Antibody edits against a Streptococcus parasuis LysR family regulator

The site on this LysR family transcriptional regulator poses a mixed chemical problem. Its helices and short loop set greasy side chains among amides, acids and bases, so an antibody Fv must cover hydrocarbon without stranding polar groups. Nothing here rests on binding measurements: every structure and effect is predicted.

Target: MLQLQQLEQLIAFADQGTLSKAAEVLLISQPSLTRNMQSLEDDLGVQLFQRSKNKLILTETGKYTVQQARNGNLATHSRQSDKDKVHCSKRLGRL

Starting Fv: VH: EVQLVESGGGLVQPGGSLRLSCAASGFDFDDYGMNWVRQAPGKGLEWVGFIRTKALSETTEYSTSVKGRFTISRDNSKNTLYLQMNSLRAEDTAVYYCARNDYKHGKMFWGQGTLVTVSS VL: DIQMTQSPSSLSASVGDRVTITCRASSSVFELHWYQQKPGKAPKLLIYDIDKLESGVPSRFSGSGSGTDYTLTISSLQPEDFATYYCQQGSGLTITFGQGTKLEIK

Numbering is sequential along each chain. Binder residues carry VH or VL, and the rest belong to the target. The parent is the best design so far, initially the starting Fv, which has no reliable docking position.

Round 1 changes VH arginine 52 to threonine, tyrosine 103 to proline and glycine 106 to proline. The set likely disfavors complex formation. Neither design docks convincingly, so contacts cannot explain the difference.

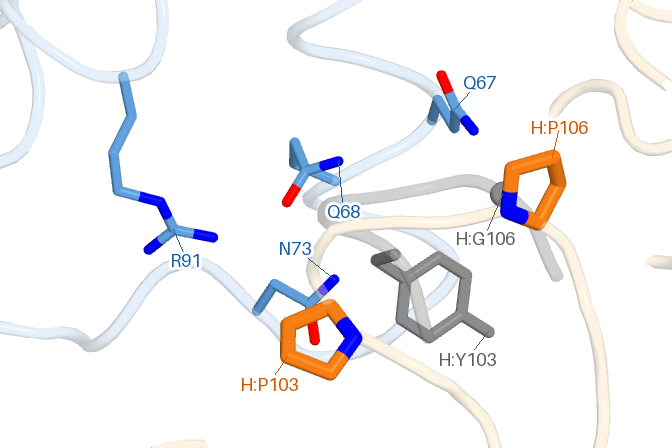
VH tyrosine 103 and glycine 106 to proline near Gln67, Gln68, Asn73 and Arg91, with the parent overlaid on the new pose (old side chains gray, new orange, target blue). Each close-up shows one of several predicted models, with close polar atoms joined by dashes; the text follows the consensus of the predictions, so the two can differ.

Round 2 changes VH tyrosine 103 to leucine, and VL phenylalanine 30 to serine, glycine 90 to asparagine and leucine 93 to serine. For this variant, the interface is predicted to bind better, and it becomes the parent. A defined pose appears. VH Leu103, in CDR-H3, rests against Glu24 and Ser29 and pairs backbones with Gln30. VL Ser30, in CDR-L1, hydrogen bonds to Arg35 and Asn36. In CDR-L3, VL Asn90 bonds to the Leu27 backbone, and VL Ser93 to that of Val25 and Leu26. Compact polar residues plausibly suit this exposed main chain, though no edit is isolated.

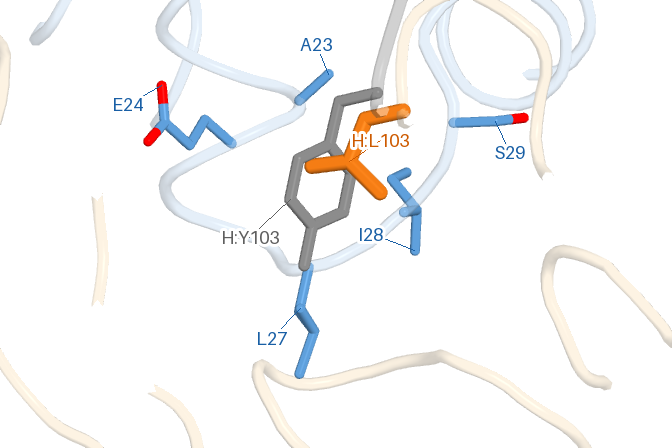
VH tyrosine 103 to leucine beside Glu24, Leu27 and Ser29.

Round 3 changes VH glycine 106 to isoleucine, and VL aspartate 49 to serine and serine 93 to tyrosine. On this prediction, the edits would make binding much weaker. The pose becomes unreliable. Serine cannot reproduce the salt bridge from VL Asp49, in CDR-L2, to Arg35, and tyrosine may crowd the backbone that VL Ser93 holds.

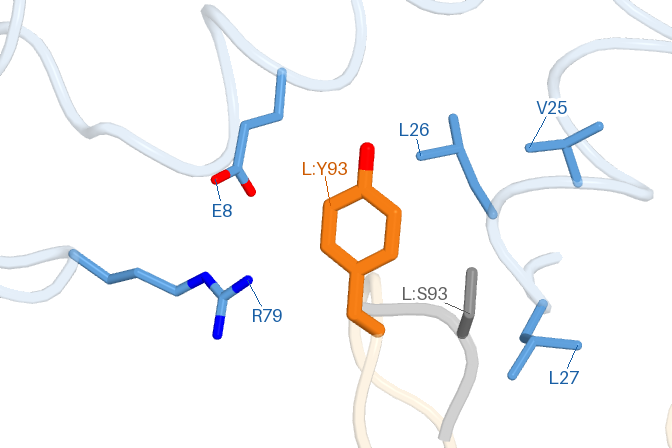
VL serine 93 to tyrosine near Val25, Leu26 and Leu27.

Round 4 changes VH leucine 56 to alanine and leucine 103 to asparagine, and VL aspartate 49 to glutamine and serine 91 to valine. The combination seems to hurt predicted binding badly, leaving no settled pose. Alanine offers less surface than VH Leu56, in CDR-H2, lays against Glu24 and Val25, and the charge facing Arg35 is again removed.

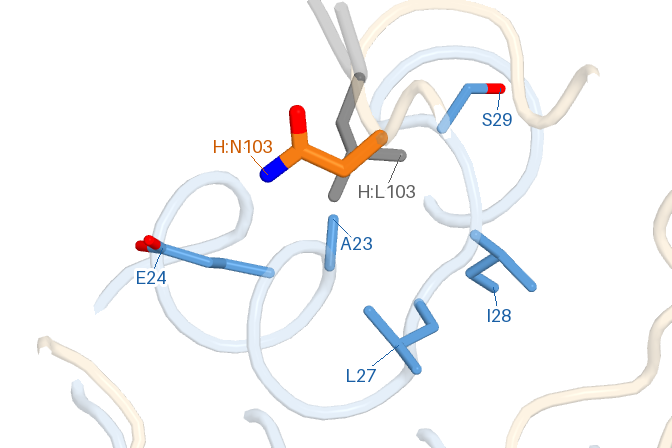
VH leucine 103 to asparagine beside Glu24 and Ser29.

Round 5 changes VH leucine 103 to glycine and glycine 106 to arginine, and VL serine 93 to valine. These edits likely disfavor complex formation strongly. Docking is uncertain, perhaps because glycine has no side chain to lean on Glu24 and valine has no hydroxyl for the Val25 backbone.

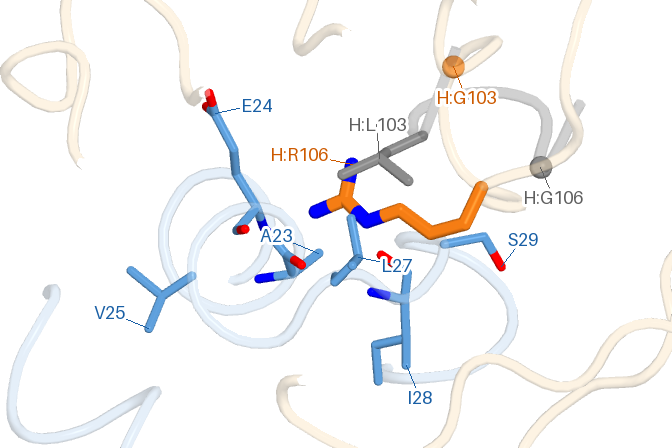
VH leucine 103 to glycine and glycine 106 to arginine, overlaid on the parent's pose near Glu24, Ile28 and Ser29.

Round 6 changes VH leucine 56 to glutamate and leucine 103 to proline, and VL serine 28 to threonine. The modelled interface binds far worse, with no dependable pose. Glutamate would put like charge beside Glu24, and proline lacks the amide hydrogen that backbone pairing with Gln30 may need.

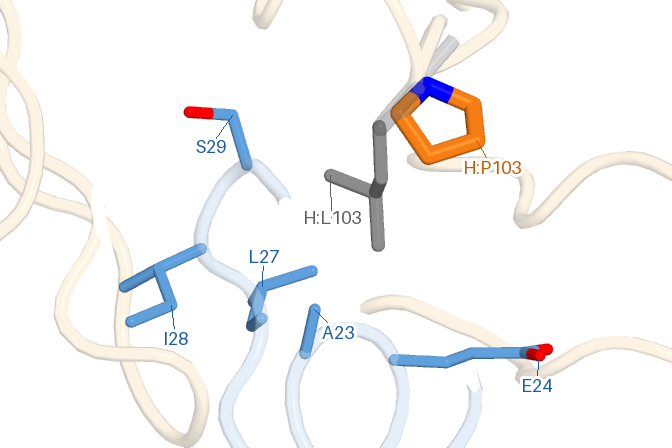
VH leucine 103 to proline, overlaid on the parent's pose near Glu24 and Ser29.

Round 7 changes VH leucine 56 to isoleucine, and VL glycine 92 to leucine and threonine 94 to arginine. On this prediction, binding would be stronger, and the edits carry forward. VH Ile56 keeps Glu24 and Val25 and adds Lys21. VL Leu92 lies against Gln5 and Glu8, whereas glycine only grazed Leu26. Both probably exploit the hydrocarbon stems of long polar side chains. VL Arg94, like the threonine, merely brushes Leu27.

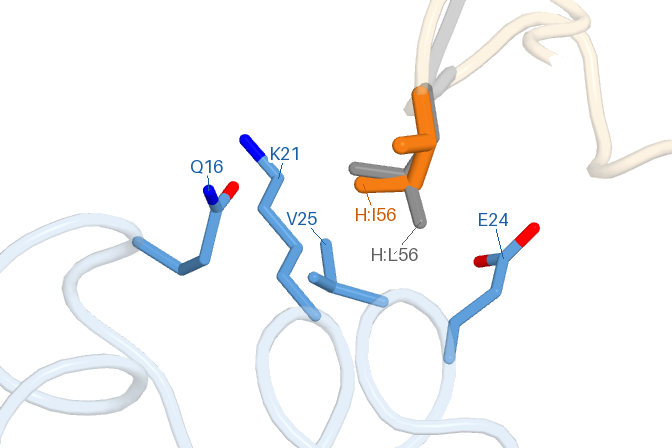
VH leucine 56 to isoleucine near Lys21, Glu24 and Val25, with the parent overlaid on the new pose.

Round 8 changes VH asparagine 35 to phenylalanine, isoleucine 56 to glutamate and leucine 103 to histidine, and VL serine 93 to isoleucine. The change seems to hurt severely in the model, and no clear pose remains. It again puts an acid near Glu24 and removes the hydroxyl serving Val25, so either could contribute.

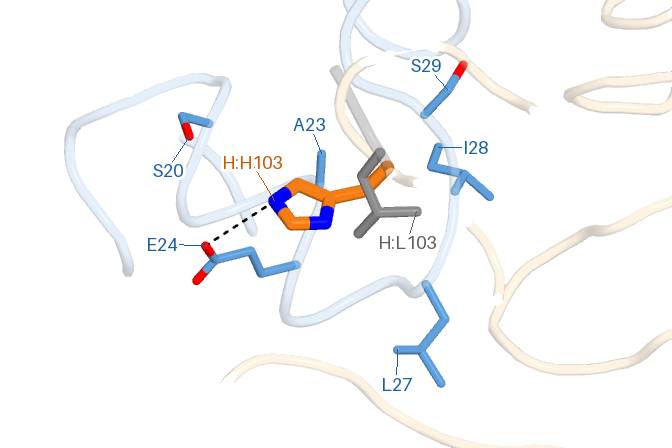
VH leucine 103 to histidine beside Glu24, Leu27 and Ser29.

Round 9 changes VL serine 30 to aspartate, asparagine 90 to isoleucine and leucine 92 to tyrosine. The set likely disfavors complex formation by a wide margin. VL Asp30 keeps the bond to Asn36 but loses those to Ser32 and Arg35. VL Ile90 touches Leu27 and Ile28 but cannot bond to the Leu27 backbone, while VL Tyr92 gains a bond to Gln5 and leaves Glu8. The new contacts apparently do not repay the losses.

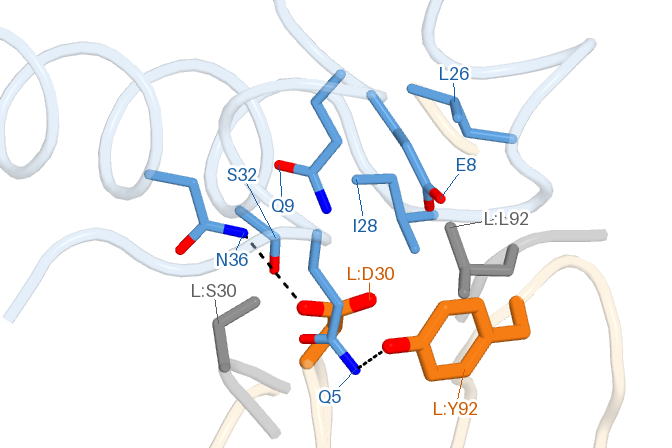
VL serine 30 to aspartate and leucine 92 to tyrosine near Gln5, Glu8, Ser32 and Asn36.

Round 10 changes VH glycine 106 to arginine, and VL glutamate 31 to aspartate and arginine 94 to histidine. For this variant, the interface is expected to bind worse. VL Asp31 preserves the bonds to Ser29 and Ser32, and VL His94 stays peripheral. Where glycine only skimmed Ser29, VH Arg106 reaches Glu24, Leu27 and Ile28. However, VH Arg52 and VH Thr53 lose bonds to Glu24, suggesting that the newcomer displaces an existing grip.

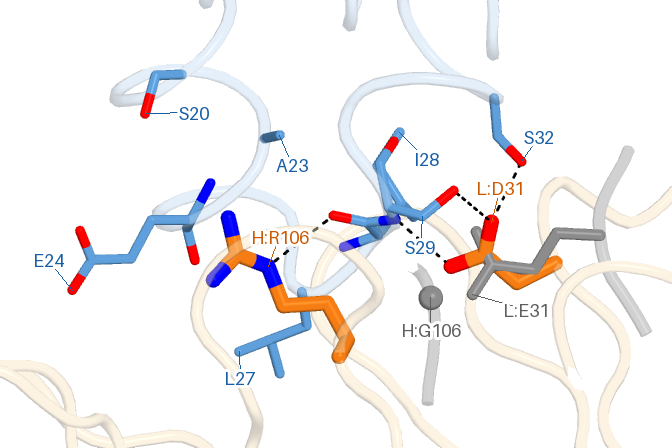
VL glutamate 31 to aspartate and VH glycine 106 to arginine near Glu24, Ile28, Ser29 and Ser32.

Round 11 changes VH glycine 33 to leucine and serine 57 to aspartate, and VL isoleucine 95 to methionine. On this prediction, the edits would make binding stronger, giving a new parent. VH Leu33, in CDR-H1, meets Leu27 where glycine made no lasting contact, and VL Met95 keeps touching the same leucine. VH Asp57 stays clear of the target. VL Asn90 trades its backbone bond for packing against Leu27, and fuller burial of that leucine may explain the gain.

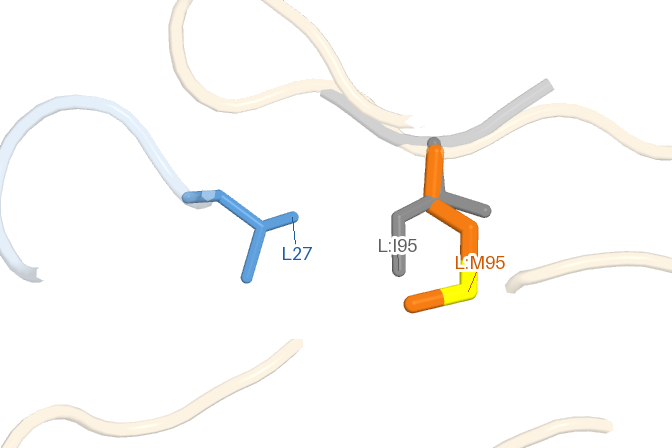
VL isoleucine 95 to methionine beside Leu27.

Round 12 changes VH leucine 33 to glutamine and isoleucine 56 to asparagine, and VL glutamate 31 to serine. This seems to hurt predicted binding greatly, and the pose is no longer trustworthy. Amides replace the hydrocarbon covering Leu27 and Val25, and serine is probably too short to reach Ser29 as VL Glu31 does.

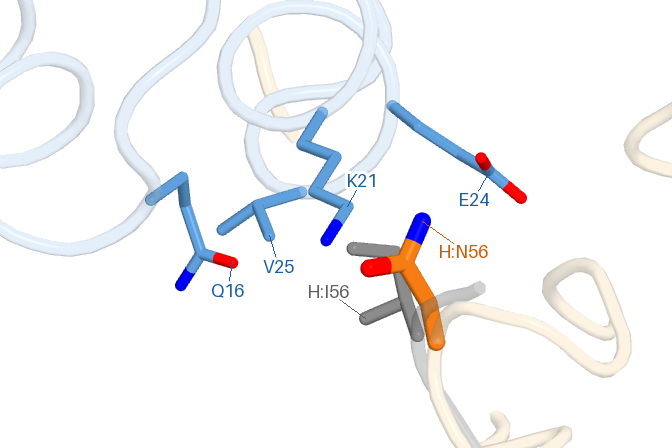
VH isoleucine 56 to asparagine, overlaid on the parent's pose near Lys21, Glu24 and Val25.

Round 13 changes VH leucine 103 to lysine, and VL serine 28 to glycine and asparagine 90 to aspartate. The edits likely disfavor complex formation sharply. VH Lys103 gives up both Glu24 and the backbone pairing with Gln30, despite a charge that might have suited Glu24. VL Asp90 withdraws from Leu27, and a new bond from the VL Gly28 backbone to Gln5 apparently cannot compensate.

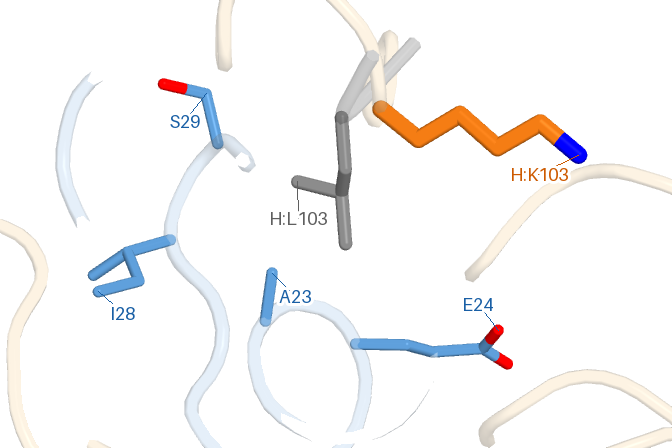
VH leucine 103 to lysine near Glu24 and Ser29.

Round 14 changes VH leucine 33 to glycine, isoleucine 56 to valine, lysine 104 to threonine and glycine 106 to arginine. The computed interface binds far worse. VH Val56 keeps the same partners and VH Thr104 remains marginal, but VH Gly33 abandons Leu27. VH Arg106 again moves onto Glu24 while VH Arg52 loses it, which strengthens the case for competition.

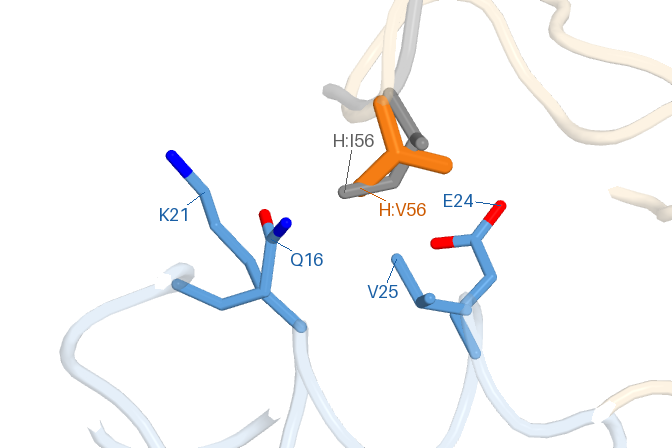
VH isoleucine 56 to valine near Lys21, Glu24 and Val25.

Round 15 changes VH leucine 103 to glutamine and histidine 105 to threonine, and VL leucine 32 to phenylalanine. On this prediction, binding would be stronger, and the variant becomes the parent. VH Gln103 retains the Glu24 contact and Gln30 pairing, VH Thr105 grazes Ser29, and VL Phe32 makes no steady contact. VH Leu33 shifts from Leu27 to Glu24 as framework VH Trp47 meets Leu27. The edited residues' own contacts do not explain the gain, which may be indirect.

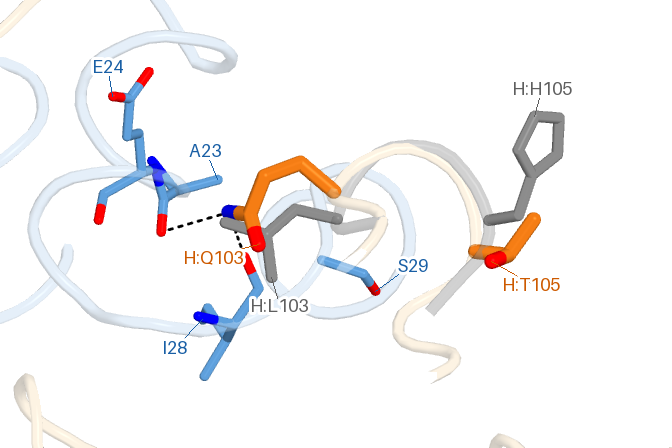
VH leucine 103 to glutamine and histidine 105 to threonine near Glu24 and Ser29, with the parent overlaid on the new pose.

Round 16 changes VH glutamine 103 to leucine, and VL asparagine 90 to glutamine and serine 93 to glycine. The change seems to hurt heavily in the model. VH Leu103 recovers its earlier contacts and VL Gln90 keeps those to Leu27, but VL Gly93 loses the bonds to Val25 and Leu26. That loss is the leading suspect, although VH Trp47 also leaves Leu27.

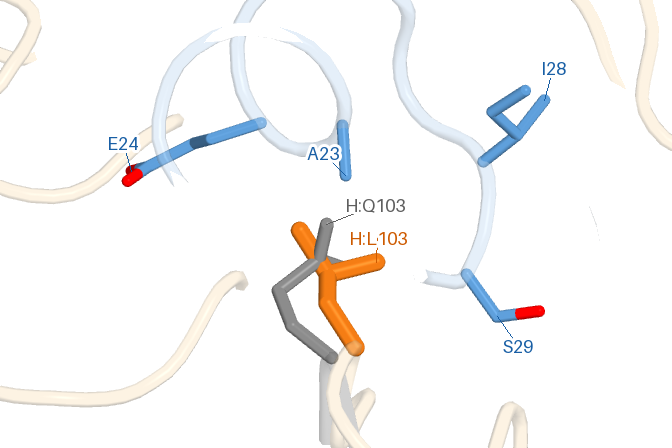
VH glutamine 103 to leucine beside Glu24 and Ser29.

The best design is the round 15 variant, which accumulates rounds 2, 7, 11 and 15. It has a confidently modelled interface and is predicted to bind far better than the start.

Final Fv: VH: EVQLVESGGGLVQPGGSLRLSCAASGFDFDDYLMNWVRQAPGKGLEWVGFIRTKAIDETTEYSTSVKGRFTISRDNSKNTLYLQMNSLRAEDTAVYYCARNDQKTGKMFWGQGTLVTVSS VL: DIQMTQSPSSLSASVGDRVTITCRASSSVSEFHWYQQKPGKAPKLLIYDIDKLESGVPSRFSGSGSGTDYTLTISSLQPEDFATYYCQQNSLSRMTFGQGTKLEIK

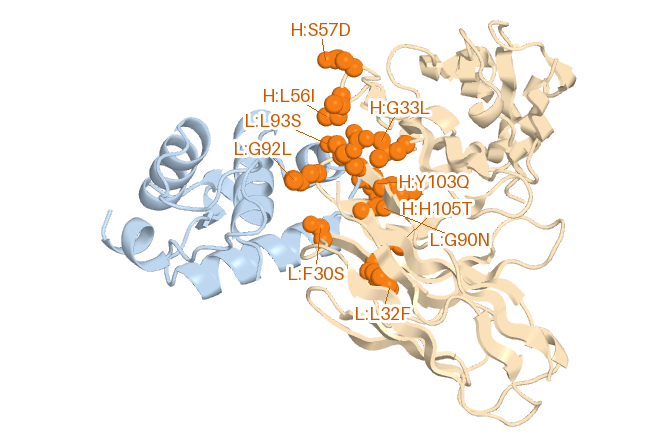
The final complex, with the target pale blue, the binder pale orange and side chains that differ from the start as orange spheres.

The predictions favor gripping the stretch from Glu24 to Ser29 with both hydrocarbon and backbone hydrogen bonds. Leu27 wants nonpolar cover from VH Trp47, VH Phe50 and VL Met95, with a neutral amide at VL 90 for its backbone. Val25 and Leu26 favor the small hydroxyl of VL Ser93. Around Glu24, keep VH Arg52 and VH Thr53, aliphatic side chains at VH 33 and VH 56, and glutamine or leucine at VH 103, whose backbone pairs with Gln30. At the edges, the models favor acids at VL 31 for Ser29 and Ser32 and at VL 49 for Arg35, serine at VL 30 for Gln5 and Gln9, and leucine at VL 92 against Gln5 and Glu8.

Every round combines edits, so the warnings are inferences. Avoid bulk at VH 106, polar or acidic residues at VH 56, proline or lysine at VH 103, neutralizing VL Asp49, and replacing VL Ser93 with glycine or a larger hydrophobic residue.